A protein surface that mixes an open strand edge, nonpolar side chains and scattered charges poses a threefold chemical problem. A partner has to satisfy backbone hydrogen bonds, cover the greasy surface without crowding it, and leave the charges either paired or in water. Nicotine blue oxidoreductase from Actinomycetes presents such a site, and here we compare a series of variants of a 63-residue minibinder against it. Every structure and outcome is computed by a model, and none is measured in an experiment.

The target sequence is: MQTAGLLLAAGAGRRMGTPKALVTDPRGPWLTRAVRLLVDGGCDPVTVVLGAAAAEAGRLLDDELEVEVEVQVVLAERWSEGMGASLGAGLTALGDTAAPAVLVTLVDLPDLVPEVVRRLVAAGDGPASLARAAYAGVPGHPVLLGREHWAGVVASAVGDQGARDYLATREVRLVECGDLATGHDVDTPR

The starting binder is: MIAKIQWLIQVFGETYRIYPYEDGTARALYPDGSEKAAFPDYDAMYAYIERVAEEMLEQARRY

The two are predicted to dock like this:
Amino acid sequence: MQTAGLLLAAGAGRRMGTPKALVTDPRGPWLTRAVRLLVDGGCDPVTVVLGAAAAEAGRLLDDELEVEVEVQVVLAERWSEGMGASLGAGLTALGDTAAPAVLVTLVDLPDLVPEVVRRLVAAGDGPASLARAAYAGVPGHPVLLGREHWAGVVASAVGDQGARDYLATREVRLVECGDLATGHDVDTPR
Amino acid sequence: MIAKIQWLIQVFGETYRIYPYEDGTARALYPDGSEKAAFPDYDAMYAYIERVAEEMLEQARRY
Repeated sequence: MQTAGLLLAAGAGRRMGTPKALVTDPRGPWLTRAVRLLVDGGCDPVTVVLGAAAAEAGRLLDDELEVEVEVQVVLAERWSEGMGASLGAGLTALGDTAAPAVLVTLVDLPDLVPEVVRRLVAAGDGPASLARAAYAGVPGHPVLLGREHWAGVVASAVGDQGARDYLATREVRLVECGDLATGHDVDTPR
Repeated sequence: MIAKIQWLIQVFGETYRIYPYEDGTARALYPDGSEKAAFPDYDAMYAYIERVAEEMLEQARRY
């Protein structure tokens, strides 16, 4: 059974002037690249959480995405409250799968490469795993969450930001990826 | 590729999936298999999804 991929792409992109799921740069749309990143890195299935501009983003995926793994989109009620709500919705949807772990990433990290995903997946050792990418020692995304942690993350993510509070009191394996990527999110399109 | 992107809609106290079919139609089904909506083409499906997303945004403004 393979590690699932979870892409959080619900953000409205207020600083950018466009929803994050619709951002494009000279290398193409962030959304399809992030899904392809997870697939090429070995994730199956892949779940995408959308919010702002969900219909346009879904059409973009249908038009441009050619992958052999199952891809589903989750549209969840509280997407506008931030990353925690989106993460919770995605993990709840994954509860219907047999996946032993999930690799969570963000759409605004366009510099990630599939090797980062492969390294994190390889670092996972089952449903109790907790790991995350580090860039020159600074923890970032993607984050690997073993299935045993999903309920706790969902509980702590209601009204809260991401998995941060859940992870803060636990041992999380840092997987150095600074040789592969910067780990920086993009707040302003280039 | 034979797989189509499915949608899981979790809004307004409901959960259901939207299934696009190879003949160009789509259906929204509750978990028990009963039909919430049927779409004659993908444009109608996406228009529906857009309306749901707009209603989500409107409801968030109220809170």

In the starting complex, the binder's first strand and its flanking loops, from Gln6 to Phe12, hydrogen-bond through their backbone to the target between Val73 and Glu77. Binder Ile5 and Trp7 lie against nonpolar target residues alongside. The binder's helix supplies a second surface, with Asp43 and Tyr46 meeting target Arg59 at one end and Met56 and Leu57 meeting target Trp79 at the other. Each step alters the working design, meaning the best so far, and is judged against it.

The first step combines I9F in the binder's first strand with A53L in its helix. With these substitutions, predicted binding comes out weaker than for the working design. Phe9 rests on target Leu75 as isoleucine did, and Leu53 reaches target Ala54, Ala55 and Leu75, where alanine only grazed Gly51. However, binder Gln10 loses its backbone hydrogen bonds to target Leu75 and Glu77. The added bulk may pry the strands apart, though neither substitution is tested alone here.

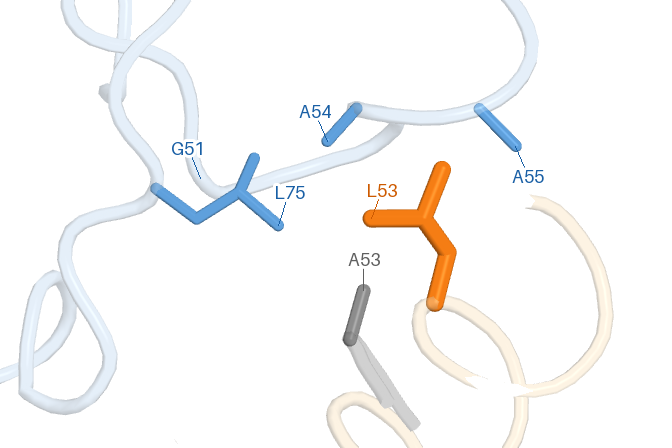
A53L is shown near target Gly51, Ala54, Ala55 and Leu75, with the old side chain in gray, the new one in orange and target residues in blue. Only one of the repeated predictions is pictured each time, with dashes for its possible hydrogen bonds; the text follows the consensus of the predictions, so the two can differ.

With G13M in place, in the loop after the first strand, predicted binding falls sharply. Gly13 only brushes target Glu77, and the variant cannot be placed reliably on the target, so there are no new contacts to read. The loop may need glycine's backbone freedom or its small size.

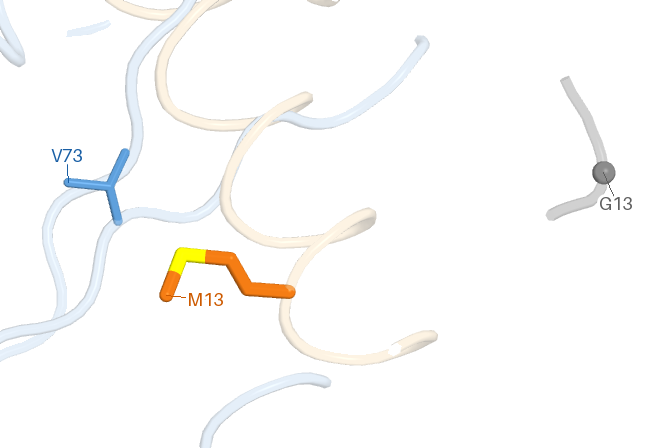
G13M is shown with target Val73, the variant laid onto the earlier design's pose.

As a result of E50M, in the helix, modelled affinity holds. Methionine settles against target Ala55, which glutamate hardly reached, and binder Tyr46 gains a hydrogen bond to the backbone of target Gly58. Extra contacts need not add up to an advantage, and Glu50 stays.

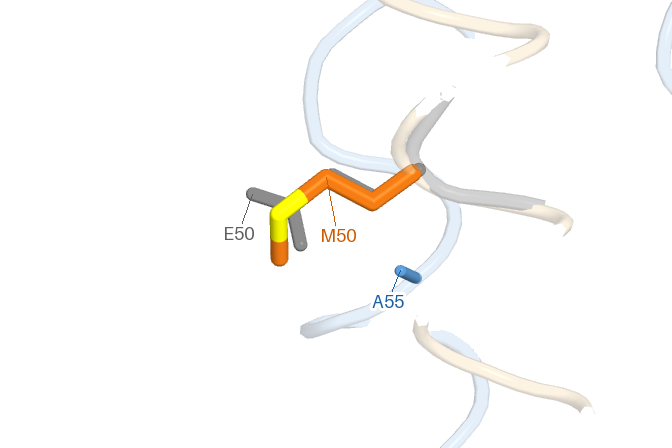
E50M is shown beside target Ala55.

As for R17Y, in the second strand, the binder is predicted to end up binding about as well as before. Arginine's hydrogen bond to target Gln72 disappears, and tyrosine only skims Gln72 and Asp96. Meanwhile binder Gln6 gains a backbone hydrogen bond with target Val71, and binder Leu8 meets target Gln72. These shifts may offset the loss, and the substitution is not kept.

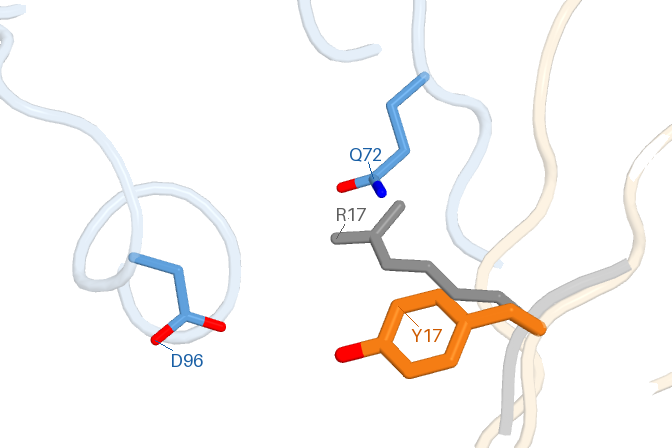
R17Y is shown with target Gln72 and Asp96.

The next step pairs M1H at the amino terminus with I49Y in the helix. By the prediction, the pair likely disfavors complex formation, and strongly. Met1 had only glancing contact with target residues 66 to 68, whereas Ile49 sat against target Ala55. The variant has no dependable bound arrangement. Tyrosine could be too large for that spot, but its effect cannot be separated from the histidine's.

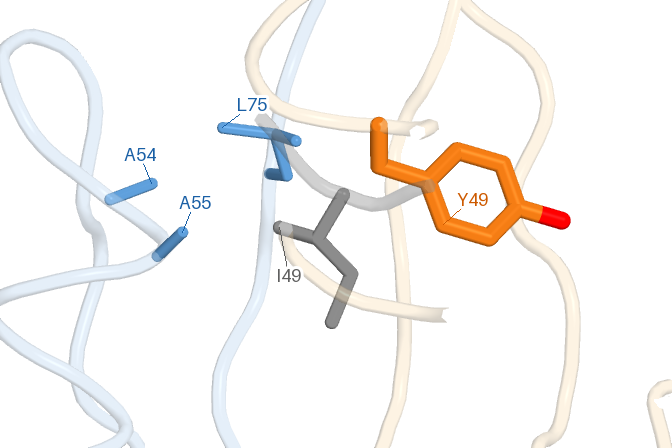
I49Y is shown with target Ala54, Ala55 and Leu75, the variant laid onto the earlier design's pose.

For the variant with M1A and Q10I, we'd expect binding to be stronger than the working design's. Ala1 makes no lasting contact. Ile10, in the first strand, keeps the backbone hydrogen bonds to target Leu75 and Glu77 and adds packing against target Ala76. Isoleucine branches at its beta carbon, a shape that suits strands, so it plausibly steadies the pairing, although the gain belongs to the two substitutions together. Both enter the working design.

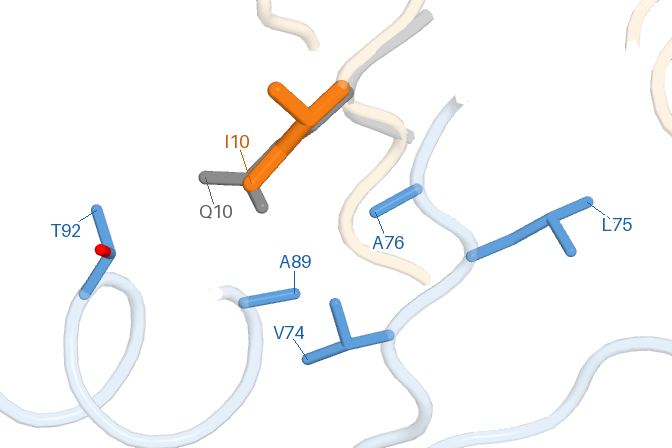
Q10I is shown among target Val74, Leu75, Ala76, Ala89 and Thr92.

With E50H, predicted binding comes out about equal to that of the new working design. Histidine, like glutamate, scarcely reaches target Ala55. Since methionine also made little difference, this helix position seems tolerant of varied chemistry. Glu50 is retained.

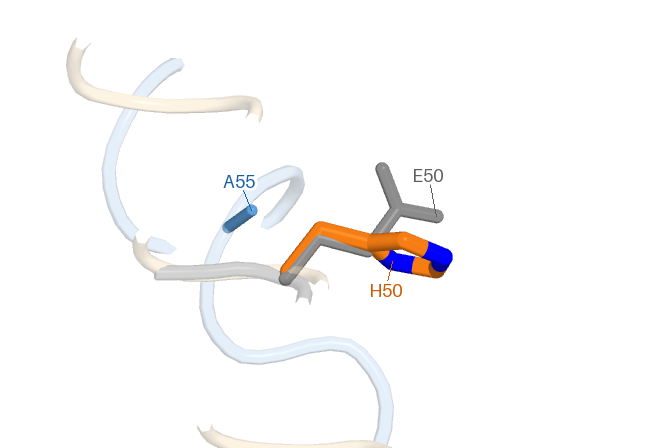
E50H is shown beside target Ala55.

With K4Y in the amino-terminal loop and Y46E in the helix both in place, computed binding falls. Tyr4 finds no steady partner, where lysine had only faint ones. Tyr46 lay across target Ala55, Gly58 and Arg59 and hydrogen-bonded to Asp62, but Glu46 keeps only the Arg59 contact. The salt bridge from binder Asp43 to target Arg59 also goes. Losing the ring and bringing a negative charge near target Asp62 is a reasonable explanation, though K4Y may contribute.

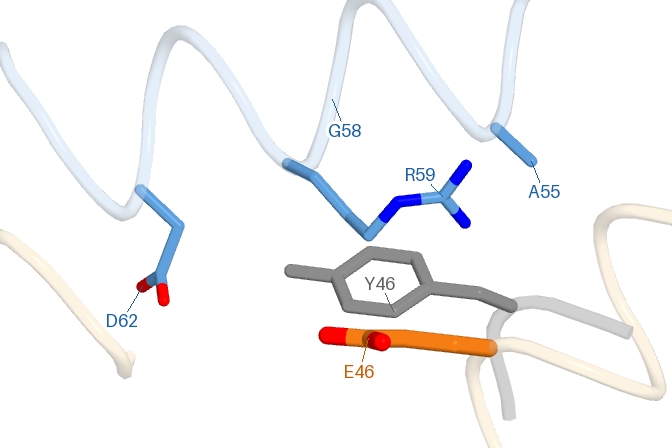
Y46E is shown with target Ala55, Gly58, Arg59 and Asp62.

As a result of I9Y, predicted affinity decreases steeply. Where Ile9 leaned on target Leu75, Tyr9 lies against Val74 and forms a backbone hydrogen bond with Val73. Binder Ile10 loses its hold on target Leu75, Ala76 and Glu77. This suggests that the strand slips out of register, pairing with different target residues to accommodate the ring.

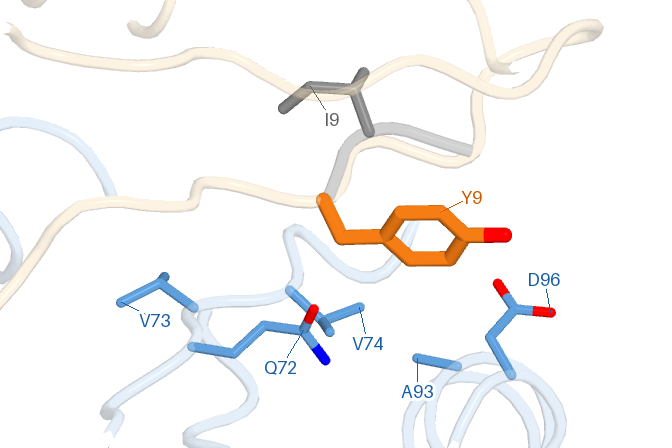
I9Y is shown with target Gln72, Val73, Val74, Ala93 and Asp96, the old binder laid onto the new pose.

As for I5K and W7M, just before and within the first strand, the binder ends up binding far worse in the model. Ile5 touched target Leu61, Asp62, Val71 and Val73, and lysine retains only Val71. Trp7 spanned target Leu50, Ala54, Gly58 and Val73, while methionine reaches just Val73 and Leu75. The original pair appears to fill the largely nonpolar space between the target's helix and strand, a job poorly suited to a charged chain and a slender one. Their separate shares are unknown.

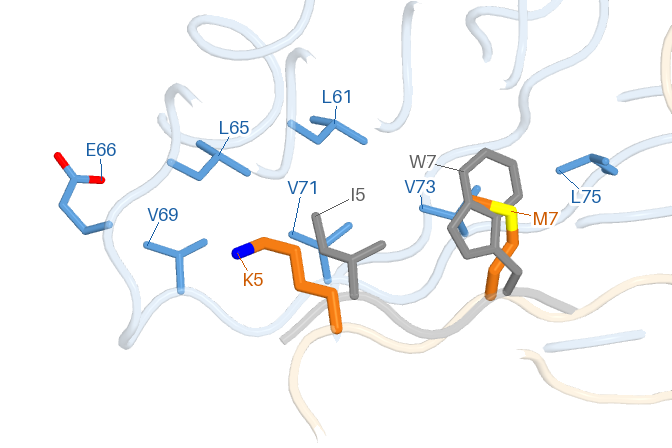
I5K and W7M are shown with target Leu61, Leu65, Glu66, Val69, Val71, Val73 and Leu75.

V11G, at the end of the first strand, likely favors complex formation, by a large predicted margin. Valine pressed against target Glu77, which glycine barely meets. The new contacts arise some way off: binder Lys4 lies against target Asp62 and forms a salt bridge with Asp63, and the backbone of binder Ile5 hydrogen-bonds to target Asp62. Removing the side chain may relieve strain and let the whole segment seat differently. Gly11 joins the working design.

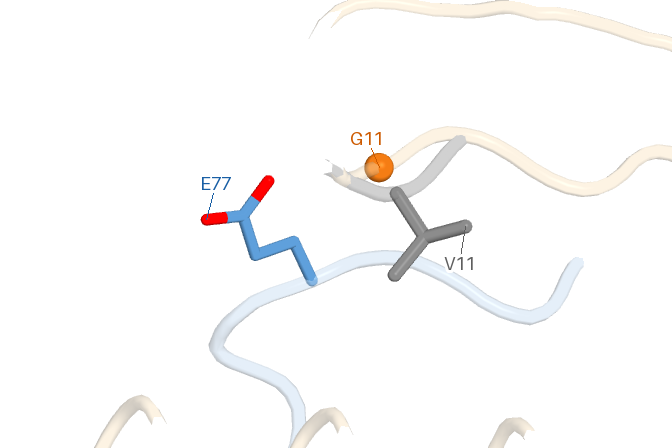
V11G is shown beside target Glu77.

For the variant with K4A and, late in the helix, A60V, we'd expect binding to be weaker than the working design's. Ala4 gives up the salt bridge to target Asp63 and most of the contact with Asp62, and binder Ile5 comes away from target Val73. Val60 reaches target Glu81, where alanine only grazed Ser80. The losses near the amino terminus may outweigh that addition, but either substitution could be responsible.

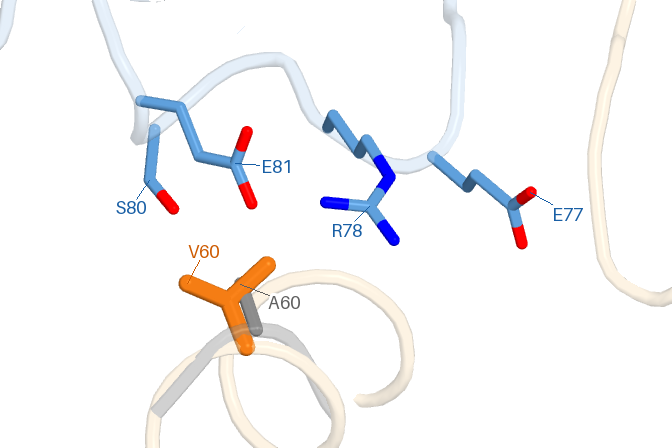
A60V is shown with target Glu77, Arg78, Ser80 and Glu81.

With I9F, now on its own, predicted binding comes out much weaker than for the working design. Phenylalanine still contacts target Leu75, but binder Ala53 no longer does. New contacts from binder Phe12 to target Glu77 and binder Arg17 to target Asp96 do not compensate. Every variant with an aromatic residue at position 9 has lost ground, suggesting that a ring fits poorly where the binder's strand and helix converge on target Leu75.

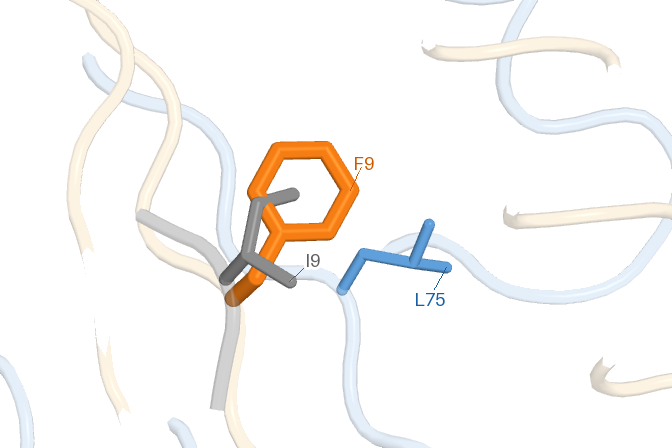
I9F is shown beside target Leu75.

With W7I and R17S in place, modelled binding falls. Ile7 keeps target Val73 but loses the tryptophan's contacts with Leu50, Ala54, Gly58 and Leu75, and Ser17 drops the hydrogen bond to target Gln72. Because that bond was lost at little cost with R17Y, the smaller side chain at position 7 is the likelier cause, though this step does not isolate it.

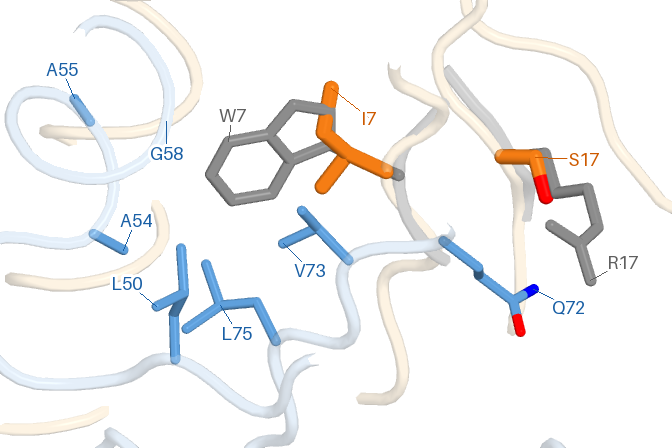
W7I and R17S are shown with target Leu50, Ala54, Ala55, Gly58, Gln72, Val73 and Leu75.

As a result of K4I and Y46F, computed affinity holds. Ile4 trades the salt bridge with target Asp63 for packing against Gly58, Leu61, Asp62 and Val73, while binder Ile5 leaves target Leu61 and Val71. Phe46 covers target Ala55, Gly58 and Arg59 but lacks the hydroxyl that bonded to Asp62. The loop seems to find an alternative arrangement in which gains and losses balance, and neither substitution is carried forward.

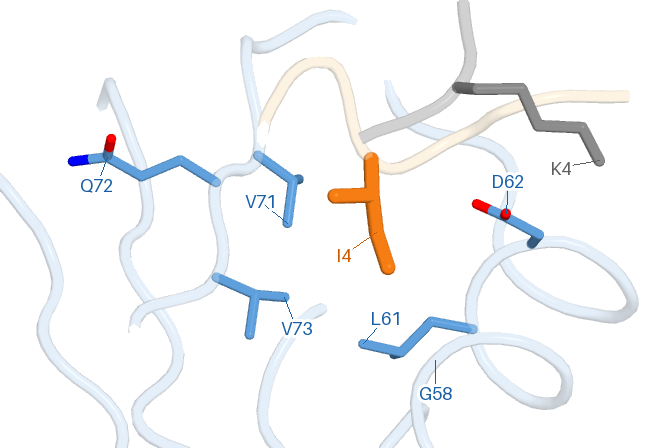
K4I is shown with target Gly58, Leu61, Asp62, Val71, Gln72 and Val73, the old binder laid onto the new pose.

As for I2R, the binder is expected to end up binding about as well as before. Isoleucine hovered near target Leu65 and Glu66, and arginine hovers near Asp62, Asp63 and Leu65 without forming a salt bridge. Opposite charges probably gain little from mere proximity on a loose terminus, and Ile2 stays.

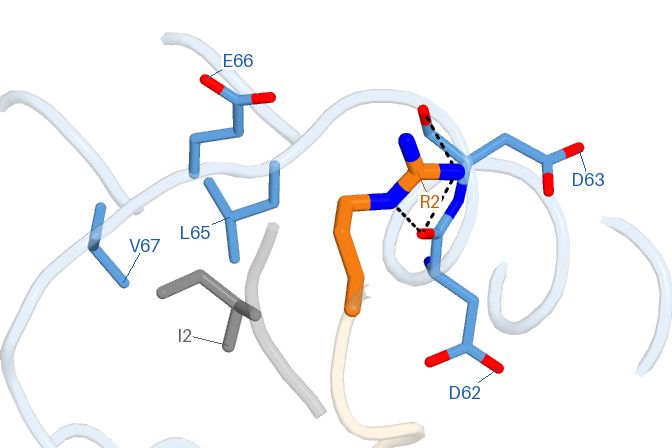
I2R is shown with target Asp62, Asp63, Leu65, Glu66 and Val67.

Y46H likely disfavors complex formation, according to the prediction. Histidine preserves tyrosine's packing against target Gly58 and Arg59 and its hydrogen bond to Asp62, so the local contacts do not explain the result. Elsewhere, binder Lys4 loses its salt bridge to target Asp63, and binder Ile5 its backbone bond to target Asp62. A smaller, more polar ring may support this region less well, which would fit the glutamate and phenylalanine variants too.

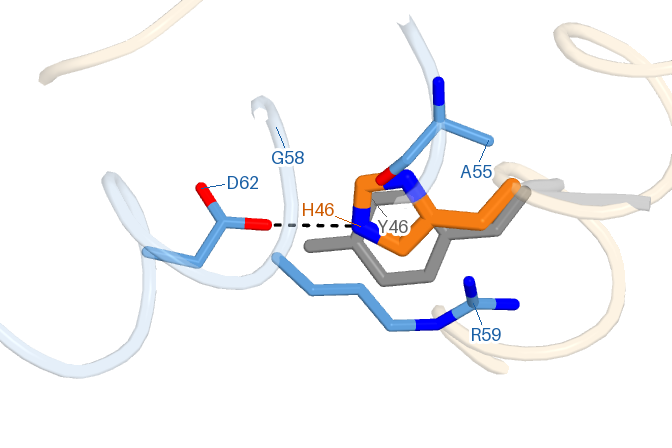
Y46H is shown with target Ala55, Gly58, Arg59 and Asp62.

For the variant with Q6P, just ahead of the first strand, and Y63R, at the carboxyl terminus, we'd expect binding to be stronger than the working design's. Pro6 keeps the backbone hydrogen bond with target Val73, which proline can accept through its carbonyl, and its ring may stiffen the approach to the strand. Tyr63 had no stable partner, whereas Arg63 forms a salt bridge with target Glu81, albeit near the like charge of target Arg78. Binder Arg17 gains a salt bridge to target Asp96, as binder Lys4 loses its own to target Asp63. The credit cannot be divided, and both substitutions are kept.

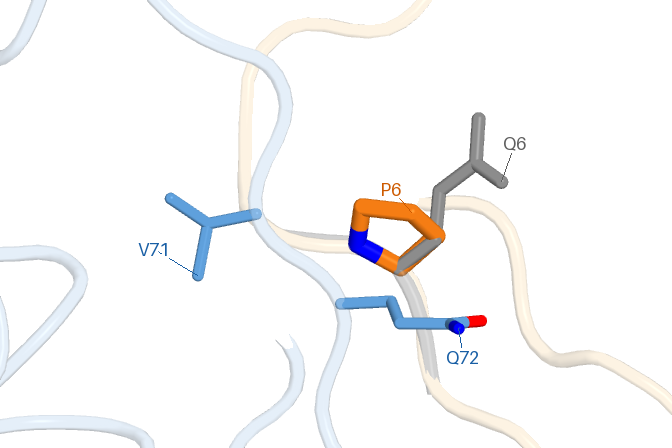
Q6P is shown with target Val71 and Gln72.

This variant is the best of the series. It carries M1A, Q6P, Q10I, V11G and Y63R, has a confidently modelled interface, and is predicted to bind far better than the start.

Its sequence is: AIAKIPWLIIGFGETYRIYPYEDGTARALYPDGSEKAAFPDYDAMYAYIERVAEEMLEQARRR

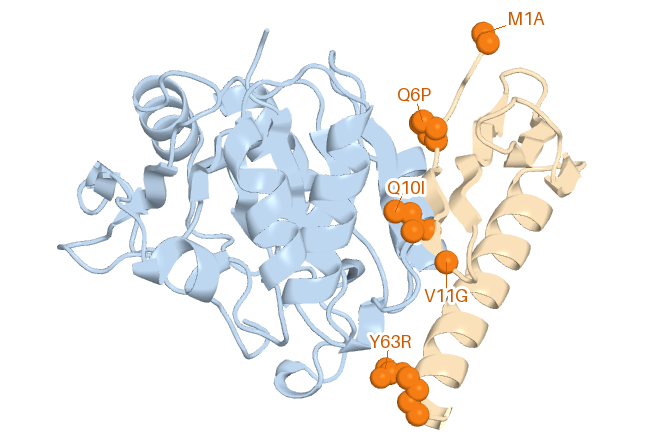
The whole final complex is shown with the target in pale blue, the binder in pale orange and the side chains that differ from the start as orange spheres.

The predictions favor a binder whose backbone stays paired with the target from Val73 to Glu77, through binder positions 6, 8, 10 and 12. Along that stretch they favor nonpolar side chains of particular sizes: Ile5 and the broad Trp7 between the target's helix and strand, Ile9 against target Leu75, and Ile10 against target Ala76. Glycine is preferred at binder positions 11 and 13, and Pro6 and Arg63 are favored as a pair. On the binder's helix, position 46 suits tyrosine, or phenylalanine in company with Ile4, lying on target Arg59. Binder Leu8, Asp43, Met56 and Leu57 also form part of the interface, though they are never varied, while positions 2, 17 and 50 tolerate the single substitutions tried.

The predictions argue against aromatic rings at position 9, methionine at 13 and histidine at 46. Less certainly, because the evidence comes from paired substitutions, they also argue against a charge at 5, a smaller residue at 7, an acid at 46 and tyrosine at 49. At this site, added bulk is expected to help only if the strand pairing and the packing around it remain intact.